# Tuning a nanobody against a Rokubacteria cold-shock protein

The target is a cold-shock protein from unclassified Candidatus Rokubacteria, possibly one domain of it.

Target sequence: MDGQIKFYDESTAWGIILGDDGGLYVVRGTLRSGPPLQVGDRVVFEPRAAPGGPRAAGVQRVASAEVPPKTKE

Starting nanobody, numbered sequentially along the chain: DVQLVESGGGSVQAGGSLRLSCAASGKTDSIPVMGWFRQAPGKEREGVAAGTREYGIPYYADSVKGRFTVSLDNAENTVYLQMNSLKPEDTALYYCAAARNLFIRLNDPKHYDYWGQGTQVTVSS

Folding the sequences together gives this model.
């Protein structure tokens, strides 16, 4: 599922994703590489049921400029 | 045990603006989400915008993005909807709603626990 980071606290490694389905999902942890998650990031994730509410598993940032074709060879 | 009262509806010309207000009373300390829905004649009720009290997360339907702004005043337990660049297709009965859970589908009326009576918004061309 695709969504957008709407809240992320680096100190607790806890945040909230607004999914493209209109649902709110909890994200926990940091990315293995690249800059920290930040508000506005587009992500892909797997929704999972959890006791504290739905969670986003396997969160990965997606590239925002992926749609336009590149002109380089 | 939560009452919601909308105000601010009315008639405007296309391109105009209105500001809706919804005041919550009762056990308001347990409602993390407040939002706006609308229903036009012959259509289903649809989610318009929603806000979260703690995290300030706005939700907007695609049809209103860039034109409408949702905001919450936690001290007054009030949600607002600023509607700019209004179009005739925005004509509807607008409902305030509140939910007891944060982690819901913000656009799904079945996930909201409390509802106002509605306020009419009419946009003439």
């Amino acid at each position: 599922m695709d969504g957008q980071i709407k809240f992320y606290d680096e100190s607790t490694a806890w945040g909230i994703i607004l999914g493209d389905d209109g649902g709110l999902y909890v994200v926990r942890g940091t990315l293995r590489s690249g800059p920290p998650l930040q508000v506005g990031d587009r992500v892909v994730f797997e929704p999972r049921a959890a006791p504290g509410g739905p969670r986003a598993a396997g969160v990965q940032r997606v590239a925002s400029a992926e749609v336009p074709p590149k002109t380089k060879e | 045990d939560v009452q919601l009262v909308e105000s601010g509806g009315g008639s405007v010309q296309a391109g105009g603006s209105l500001r809706l207000s919804c005041a919550a009373s009762g056990k308001t300390d347990s409602i993390p989400v407040m939002g706006w829905f609308r229903q036009a004649p012959g259509k289903e009720r649809e989610g318009v915008a929603a806000g979260t009290r703690e995290y300030g997360i706005p939700y907007y339907a695609d049809s209103v993005k860039g034109r409408f702004t949702v905001s919450l005043d936690n001290a007054e337990n009030t949600v607002y909807l600023q509607m700019n660049s209004l179009k005739p297709e925005d004509t509807a009965l607008y409902y305030c709603a509140a939910a007891r859970n944060l982690f819901i589908r913000l656009n799904d009326p079945k996930h909201y626990d409390y509802w106002g009576q509605g306020t009419q918004v009419t946009v003439s061309s």

All structures and binding effects described here were predicted by computer, and none was measured at the bench.

## Step 1: His111Asn

The first change, His111Asn, was in the nanobody's CDR3, at a residue with no lasting contact with the target. Computed binding stayed about level, so the starting sequence remained the working design. Asn111 also stayed clear of the target, which probably explains why the swap mattered so little.

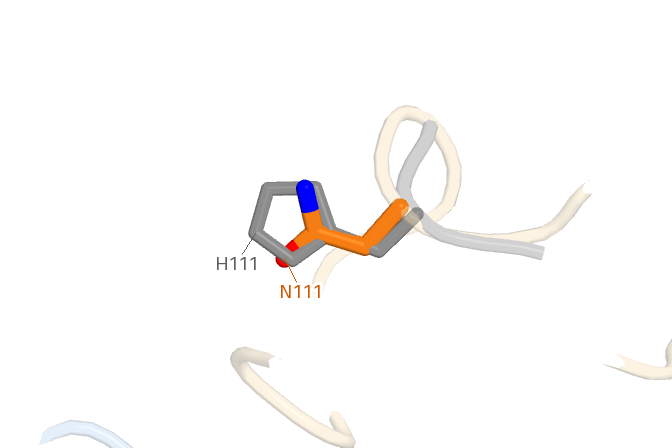
His111Asn has no target residue near enough to draw; in the close-ups, the old side chain is gray, the new one orange and target residues blue. These views use one predicted model apiece and draw its polar contacts as dashes; the description keeps to bonds found in a majority of the models.

## Step 2: Ile57Leu

Ile57, in CDR2, rested against the target's Lys6, Ile16 and Leu24. With Ile57Leu, computed binding went down, and the change was dropped. The variant could not be placed reliably on the target. Leucine is just as large and greasy as isoleucine but branches one carbon farther out, so this patch probably cared about shape.

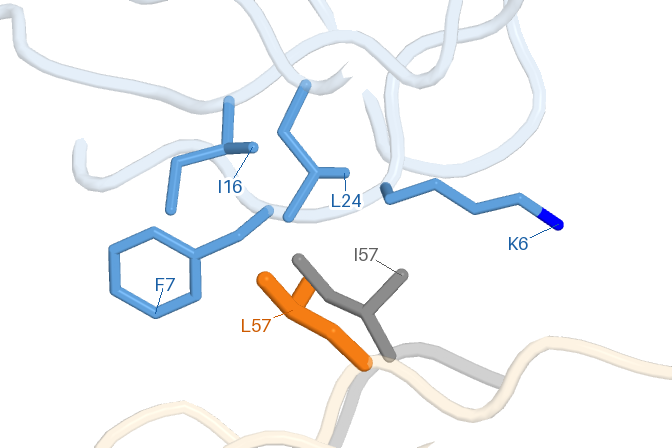
Ile57Leu, shown with target Lys6, Phe7, Ile16 and Leu24.

## Step 3: Arg105Ile

Arg105, in CDR3, hydrogen-bonded to the backbone of target Asp21 and lay against Gly23. Arg105Ile left computed binding essentially unchanged and was not kept. Isoleucine gave up the hydrogen bond and settled against target Gly22 and Gly23, which suggested that arginine's charge and hydrogen bond were dispensable.

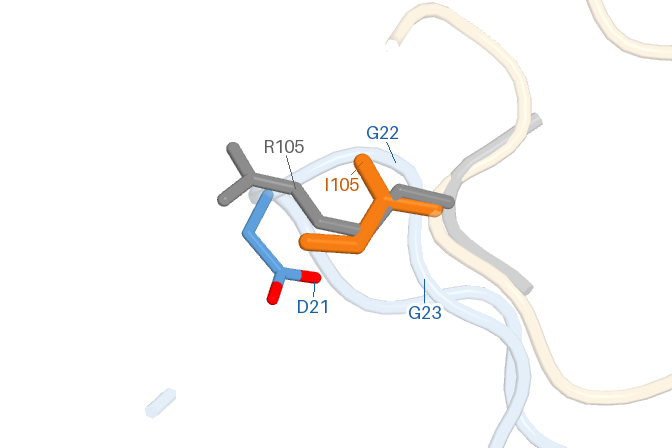
Arg105Ile beside target Asp21, Gly22 and Gly23.

## Step 4: Ile57Ala

Ile57Ala shortened the CDR2 side chain that met target Lys6, Ile16 and Leu24. Computed binding fell, so isoleucine stayed. No dependable binding orientation emerged, but a lone methyl group probably could not cover the same nonpolar surface. Together with the leucine result, this pointed to a need for both isoleucine's bulk and its shape.

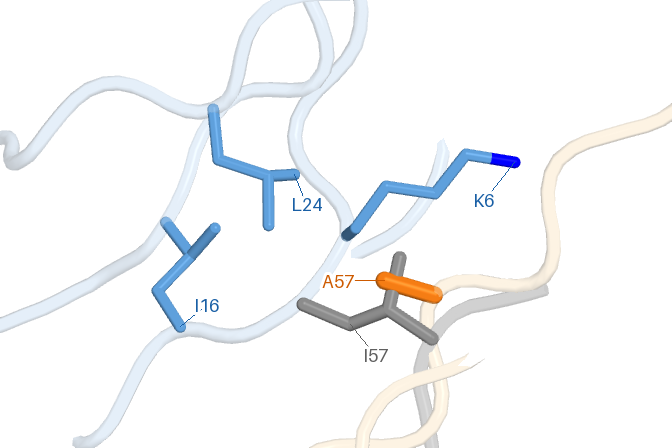
Ile57Ala, shown with target Lys6, Ile16 and Leu24.

## Step 5: Phe103Val

Phe103, in CDR3, sat among the target's Trp14, Ile16, Leu24, Tyr25, Val26 and Pro54. Phe103Val sent computed binding sharply down and was discarded. The prediction no longer settled on a clear complex. Valine is hydrophobic too, but it probably lacked the reach and flat face needed to fill this site.

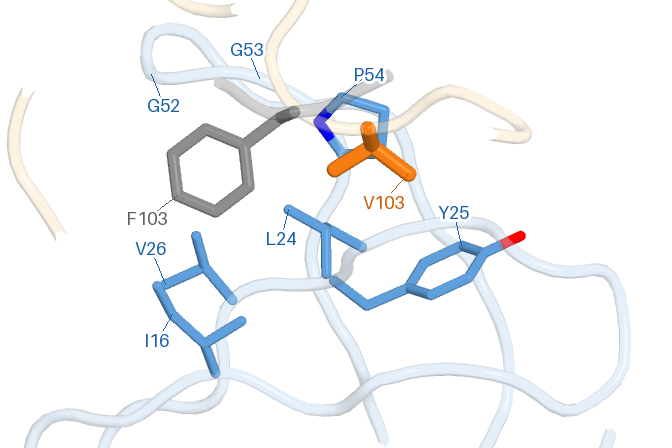
Phe103Val amid target Ile16, Leu24, Tyr25, Val26, Gly52, Gly53 and Pro54.

## Step 6: Tyr55Met

Tyr55Met replaced a CDR2 ring that leaned on target Phe7, Trp14 and Ile16. A large drop in computed binding followed, and tyrosine was retained. The variant's position on the target was uncertain. Cold-shock proteins commonly use exposed aromatic residues to stack with nucleic acid bases. Such a surface would plausibly favor a rigid ring over methionine's flexible chain.

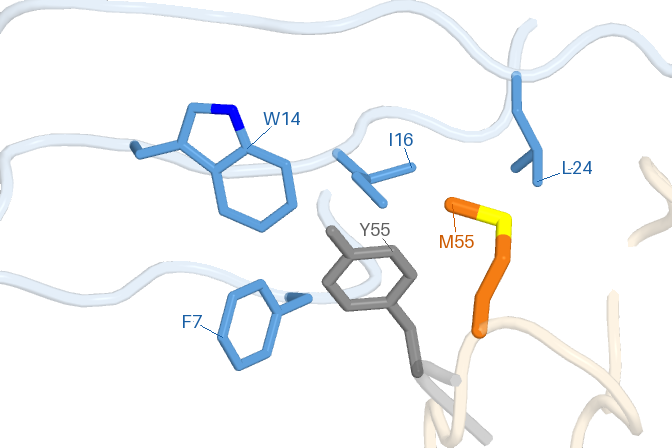
Tyr55Met next to target Phe7, Trp14, Ile16 and Leu24.

## Step 7: Arg105Tyr

Arg105Tyr put a ring in place of the arginine that touched target Gly23 and bonded to the Asp21 backbone. Computed binding hardly moved, and the working design kept arginine.

Tyr105 lay against target Asp21, Gly23 and Pro54 and hydrogen-bonded to Tyr25. The nanobody's Asn107 took over bonding to the Asp21 backbone, while its Phe103 lost touch with Pro54. These gains and losses may have roughly cancelled.

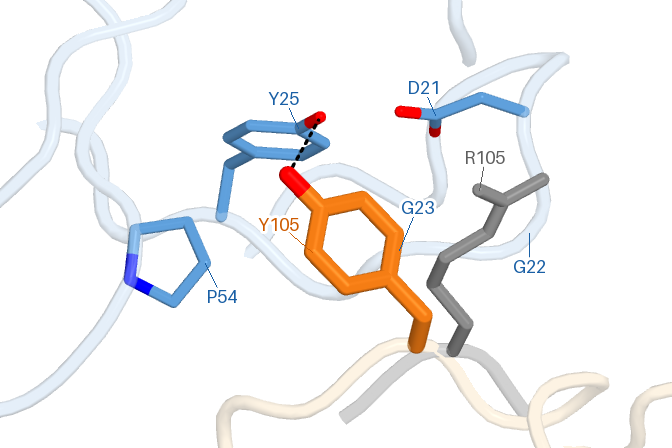
Arg105Tyr with target Asp21, Gly22, Gly23, Tyr25 and Pro54.

## Step 8: Leu106Tyr

Leu106, in CDR3, made a backbone-to-backbone hydrogen bond with target Gly22 and rested on Leu24. After Leu106Tyr, computed binding went down steeply, and the change was rejected. There was no trustworthy placement to inspect, but a longer, rigid side chain with a polar tip may have fitted poorly where leucine had nestled.

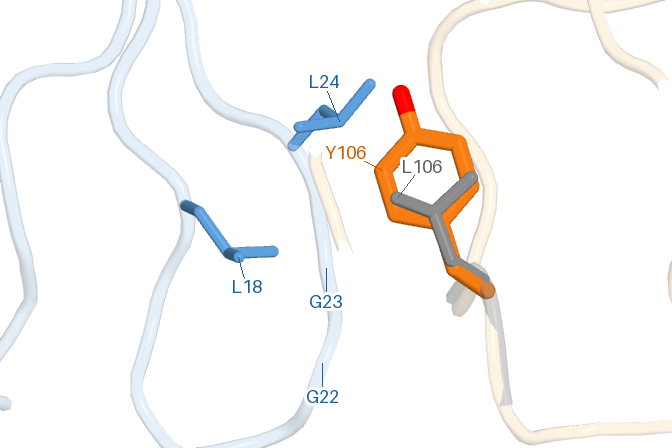
Leu106Tyr, overlaid on the earlier design's pose, with target Leu18, Gly22, Gly23 and Leu24.

## Step 9: Ile104Trp

Ile104, also in CDR3, held the target through a main-chain hydrogen bond with Leu24, a strand residue. Ile104Trp brought computed binding far down and was set aside. The variant found no convincing position on the target. Tryptophan has the same backbone atoms, so its large ring may have crowded the interface or disturbed the loop shape that presented them.

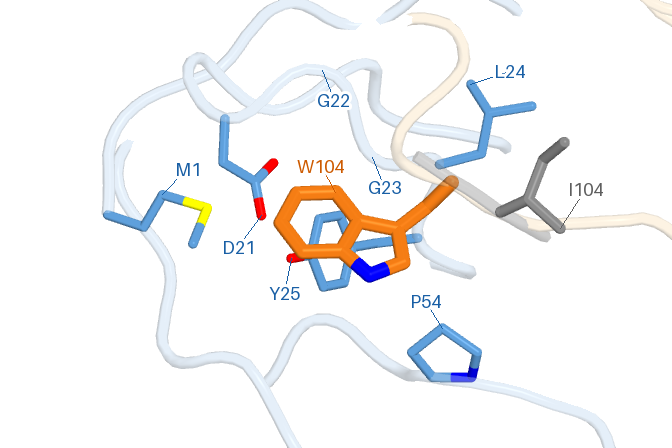
Ile104Trp, overlaid on the earlier design's pose, with target Met1, Asp21, Gly22, Gly23, Leu24, Tyr25 and Pro54.

## Step 10: Pro32Lys

Pro32Lys changed a CDR1 residue that had no persistent contact with the target. Computed binding went up by a large margin, and this variant became the working design.

Lys32 made no persistent contact either, so the contacts do not explain the gain. Proline restricts the backbone and lacks an amide hydrogen, and removing it may have let the loops settle differently. The added positive charge could also have played a part.

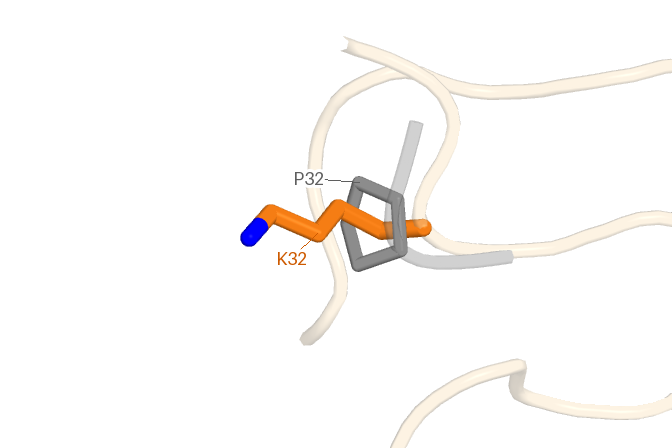
Pro32Lys, with no target residue close enough to appear.

## Step 11: Leu106Phe

With Lys32 in place, Leu106Phe altered the residue that bonded to the target's Gly22 backbone and touched Leu24. Computed binding declined, so leucine stayed. Phe106 preserved both interactions and also reached target Leu18. Touching more of the target was not enough here, and, as with tyrosine, a ring probably fitted less comfortably than leucine.

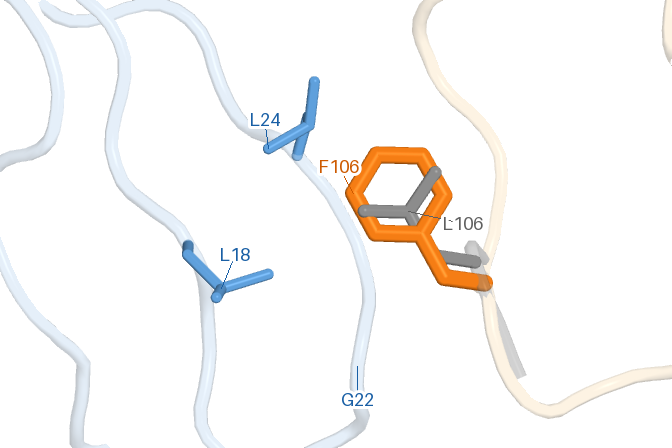
Leu106Phe near target Leu18, Gly22 and Leu24.

## Step 12: Arg105Phe

In the working design, Arg105 now lay along target Asp21, Gly22 and Gly23. Arg105Phe raised computed binding and was carried forward alongside Lys32.

Phe105 touched target Asp21, Gly23, Tyr25 and Pro54. The nanobody's Asn107 gained a hydrogen bond to the Asp21 backbone, and Phe103 gave up its contact with Pro54. A flat ring probably suited the exposed backbone at Gly23 while reaching the rings of Tyr25 and Pro54.

Tyrosine had made a similar arrangement without a predicted gain. Its hydroxyl may have carried a cost, but it was tried before Pro32Lys, so the comparison is not clean.

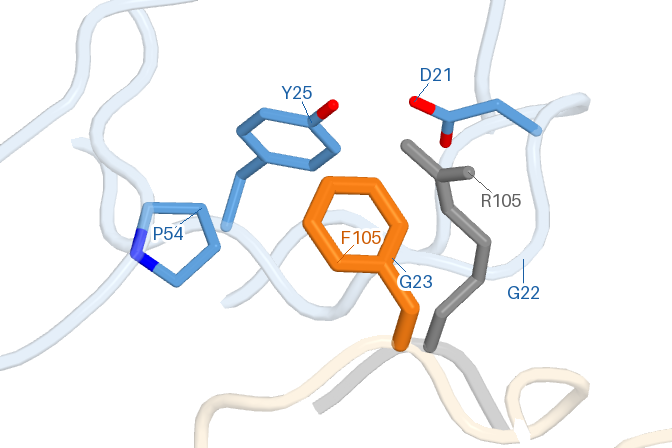
Arg105Phe among target Asp21, Gly22, Gly23, Tyr25 and Pro54.

## Step 13: Leu106Ile

Leu106Ile moved the branch point of the side chain that met target Leu24, at the residue whose backbone bonded to Gly22. Down went computed binding, and the change was not adopted.

Ile106 kept the hydrogen bond but touched Gly22 in place of Leu24, and the nanobody's Tyr59 lost its own contact with Gly22. Given the two aromatic results, this position seemed to need leucine's particular shape.

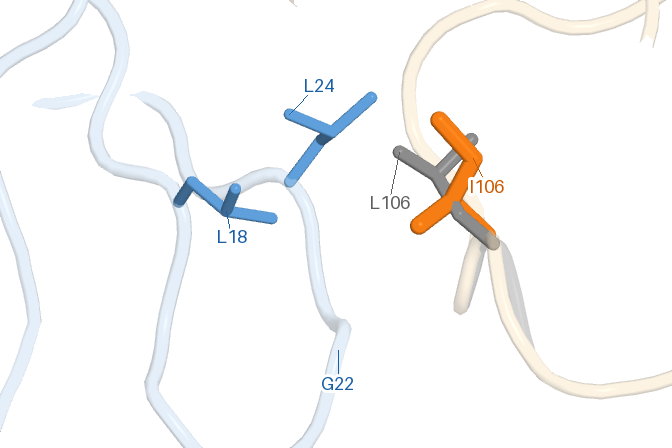
Leu106Ile beside target Leu18, Gly22 and Leu24.

## Step 14: Phe105Val

Phe105Val removed the ring that spanned target Asp21, Gly23, Tyr25 and Pro54. Computed binding dropped a long way, and phenylalanine was kept.

Val105 reached only Gly22 and Gly23. The nanobody's Phe103 regained Pro54, but Asn107 lost its hydrogen bond to Asp21. Valine was probably too short to bridge the site and support that neighboring bond.

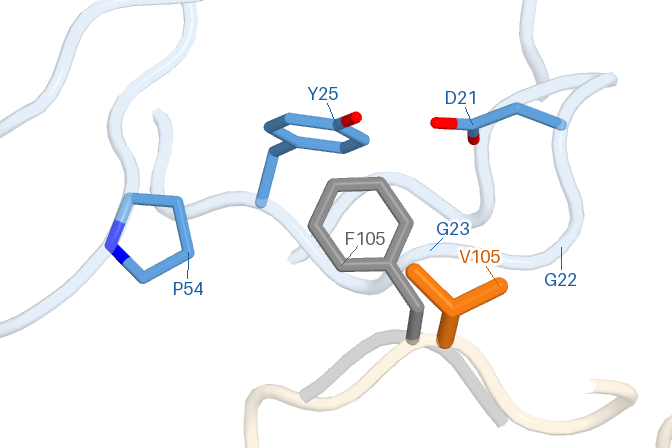
Phe105Val with target Asp21, Gly22, Gly23, Tyr25 and Pro54.

## Step 15: Phe103Trp

Phe103Trp enlarged the ring that now sat against target Trp14, Ile16, Leu24 and Val26. The result was a steep fall in computed binding, leaving the working design as it was.

Trp103 touched the same residues, but its neighbors suffered. Ile104 lost its backbone bond to target Leu24, and Phe105 came away from Tyr25 and Pro54. The bigger ring likely pushed CDR3 out of position. With valine apparently too small, the site seemed sized for phenylalanine.

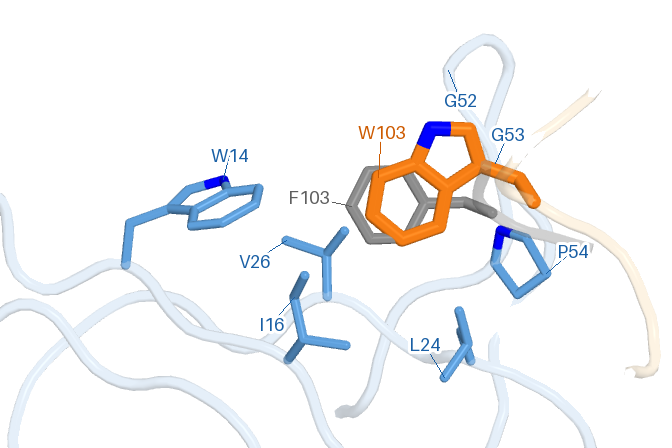
Phe103Trp amid target Trp14, Ile16, Leu24, Val26, Gly52, Gly53 and Pro54.

## Step 16: Tyr59Leu

Tyr59, in CDR2, lay against target Gly22 in the working design. Tyr59Leu lowered computed binding greatly and was dropped.

Leu59 met target Leu18 and Leu24 instead, and the CDR3 contacts shifted. Asn101 bonded to the target's Gly52 backbone, Leu102 reached Ile16, and Phe103 reached Tyr25. However, Leu106 lost Leu24, and Asn107 lost its bond to Asp21. The tyrosine may have helped seat that end of CDR3, a role the new contacts did not replace.

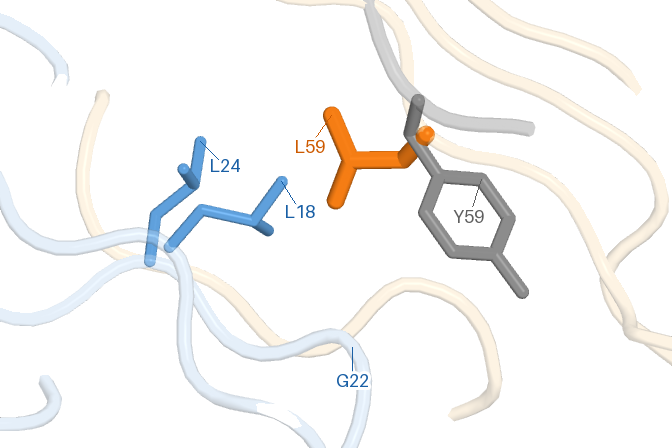
Tyr59Leu near target Leu18, Gly22 and Leu24.

## Step 17: Phe105Ile

Phe105Ile put a branched aliphatic side chain where the ring met target Asp21, Gly23, Tyr25 and Pro54. Computed binding decreased, though less than with valine, and Phe105 stayed.

Ile105 touched only Gly22 and Gly23. The nanobody's Phe103 picked up Tyr25 and Pro54, while the bond from Asn107 to Asp21 disappeared again. Isoleucine's extra carbon may have softened the loss. The result also fitted step 3, since isoleucine had only matched arginine, which phenylalanine later surpassed.

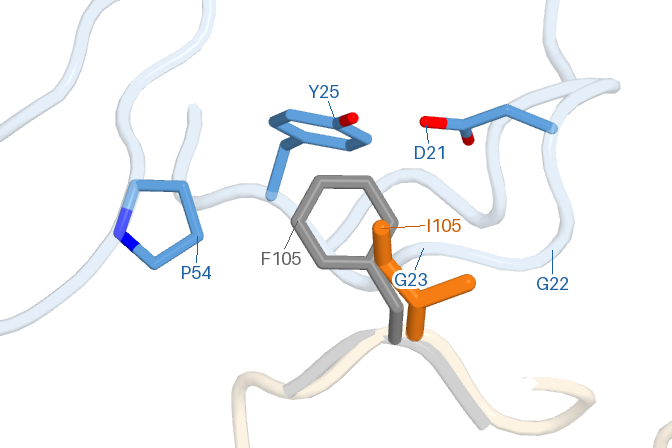
Phe105Ile alongside target Asp21, Gly22, Gly23, Tyr25 and Pro54.

## Step 18: Ile104Asn

Ile104Asn placed a small polar side chain on the residue that paired with the backbone of target Leu24. Computed binding went down heavily, and isoleucine was retained.

Asn104 still made that hydrogen bond, so target contacts do not account for the loss. Isoleucine favors an extended backbone and may also have braced the loop from within, in a way that neither asparagine nor tryptophan could.

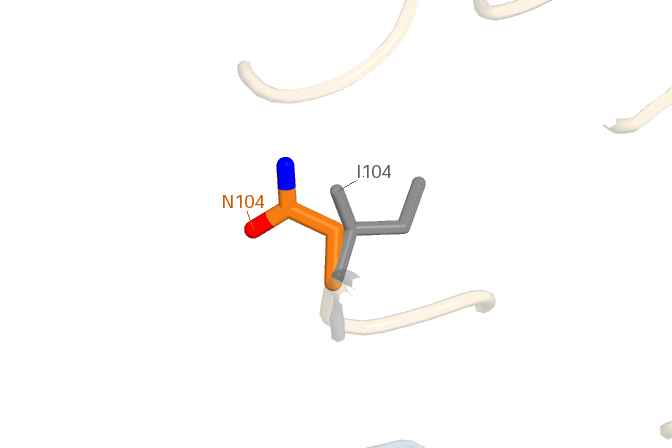
Ile104Asn, with no target residue within drawing range.

## Step 19: Pro58Tyr

Pro58, in CDR2, only grazed target Leu18. Pro58Tyr made no appreciable difference to computed binding and was not carried forward. Tyr58 likewise just brushed Leu18, so the larger side chain probably found little extra surface to use.

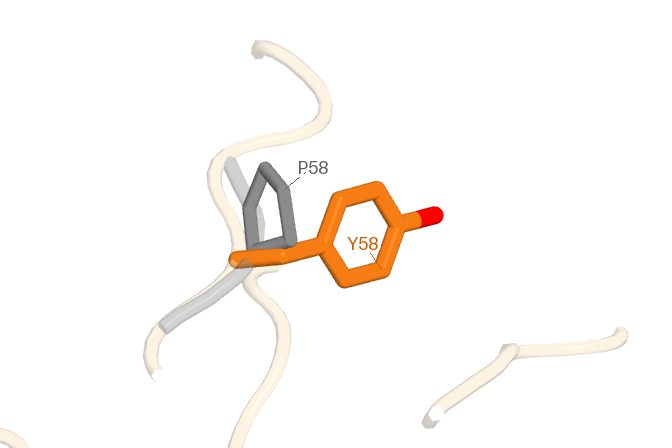
Pro58Tyr, with no target residue near enough to show.

## The final design

The best design overall was Pro32Lys/Arg105Phe. Its computed binding was far above that of the starting nanobody, although confidence in the predicted interface was only moderate.

Final sequence: DVQLVESGGGSVQAGGSLRLSCAASGKTDSIKVMGWFRQAPGKEREGVAAGTREYGIPYYADSVKGRFTVSLDNAENTVYLQMNSLKPEDTALYYCAAARNLFIFLNDPKHYDYWGQGTQVTVSS

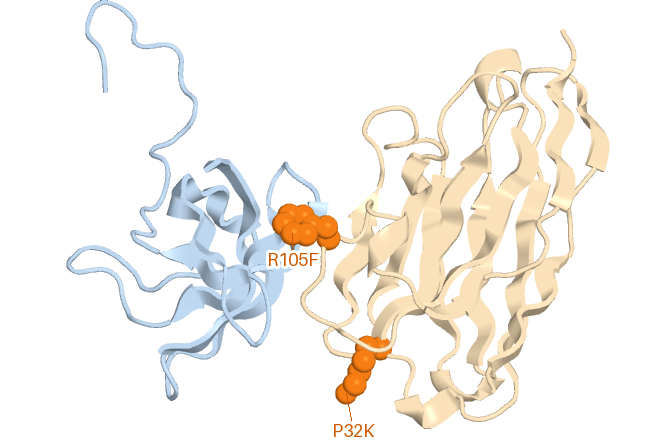
The whole final complex, with the target pale blue, the nanobody pale orange and the side chains that differ from the start as orange spheres.

## What this target wants from a binder

The predictions favored close-fitting hydrophobic and aromatic side chains on the target's strands. In CDR2, that meant the ring of Tyr55 against target Phe7, Trp14 and Ile16, and the shape of Ile57 against Lys6, Ile16 and Leu24. Tyr59 was preferred over leucine beside target Gly22.

In CDR3, they favored a phenylalanine-sized ring at 103, isoleucine at 104, a phenylalanine at 105 reaching target Tyr25 and Pro54, and leucine at 106 against Leu24. Leu102 also touched target Leu24 but was never varied. Hydrogen bonds tied this loop to the target's backbone, running from Ile104 to Leu24, Leu106 to Gly22 and Asn107 to Asp21.

Away from the interface, lysine was strongly favored over proline at nanobody position 32, for reasons the contacts left open. The single swaps tried at 58 and 111 had little predicted effect.

The predictions argued against replacing the rings at 55, 59, 103 and the final 105 with aliphatic side chains, adding bulk at 103, 104 or 106, shrinking 57, or putting a small polar residue at 104. Even exchanging leucine and isoleucine at 57 or 106 lowered computed binding, so exact shape appeared to matter as well as hydrophobicity.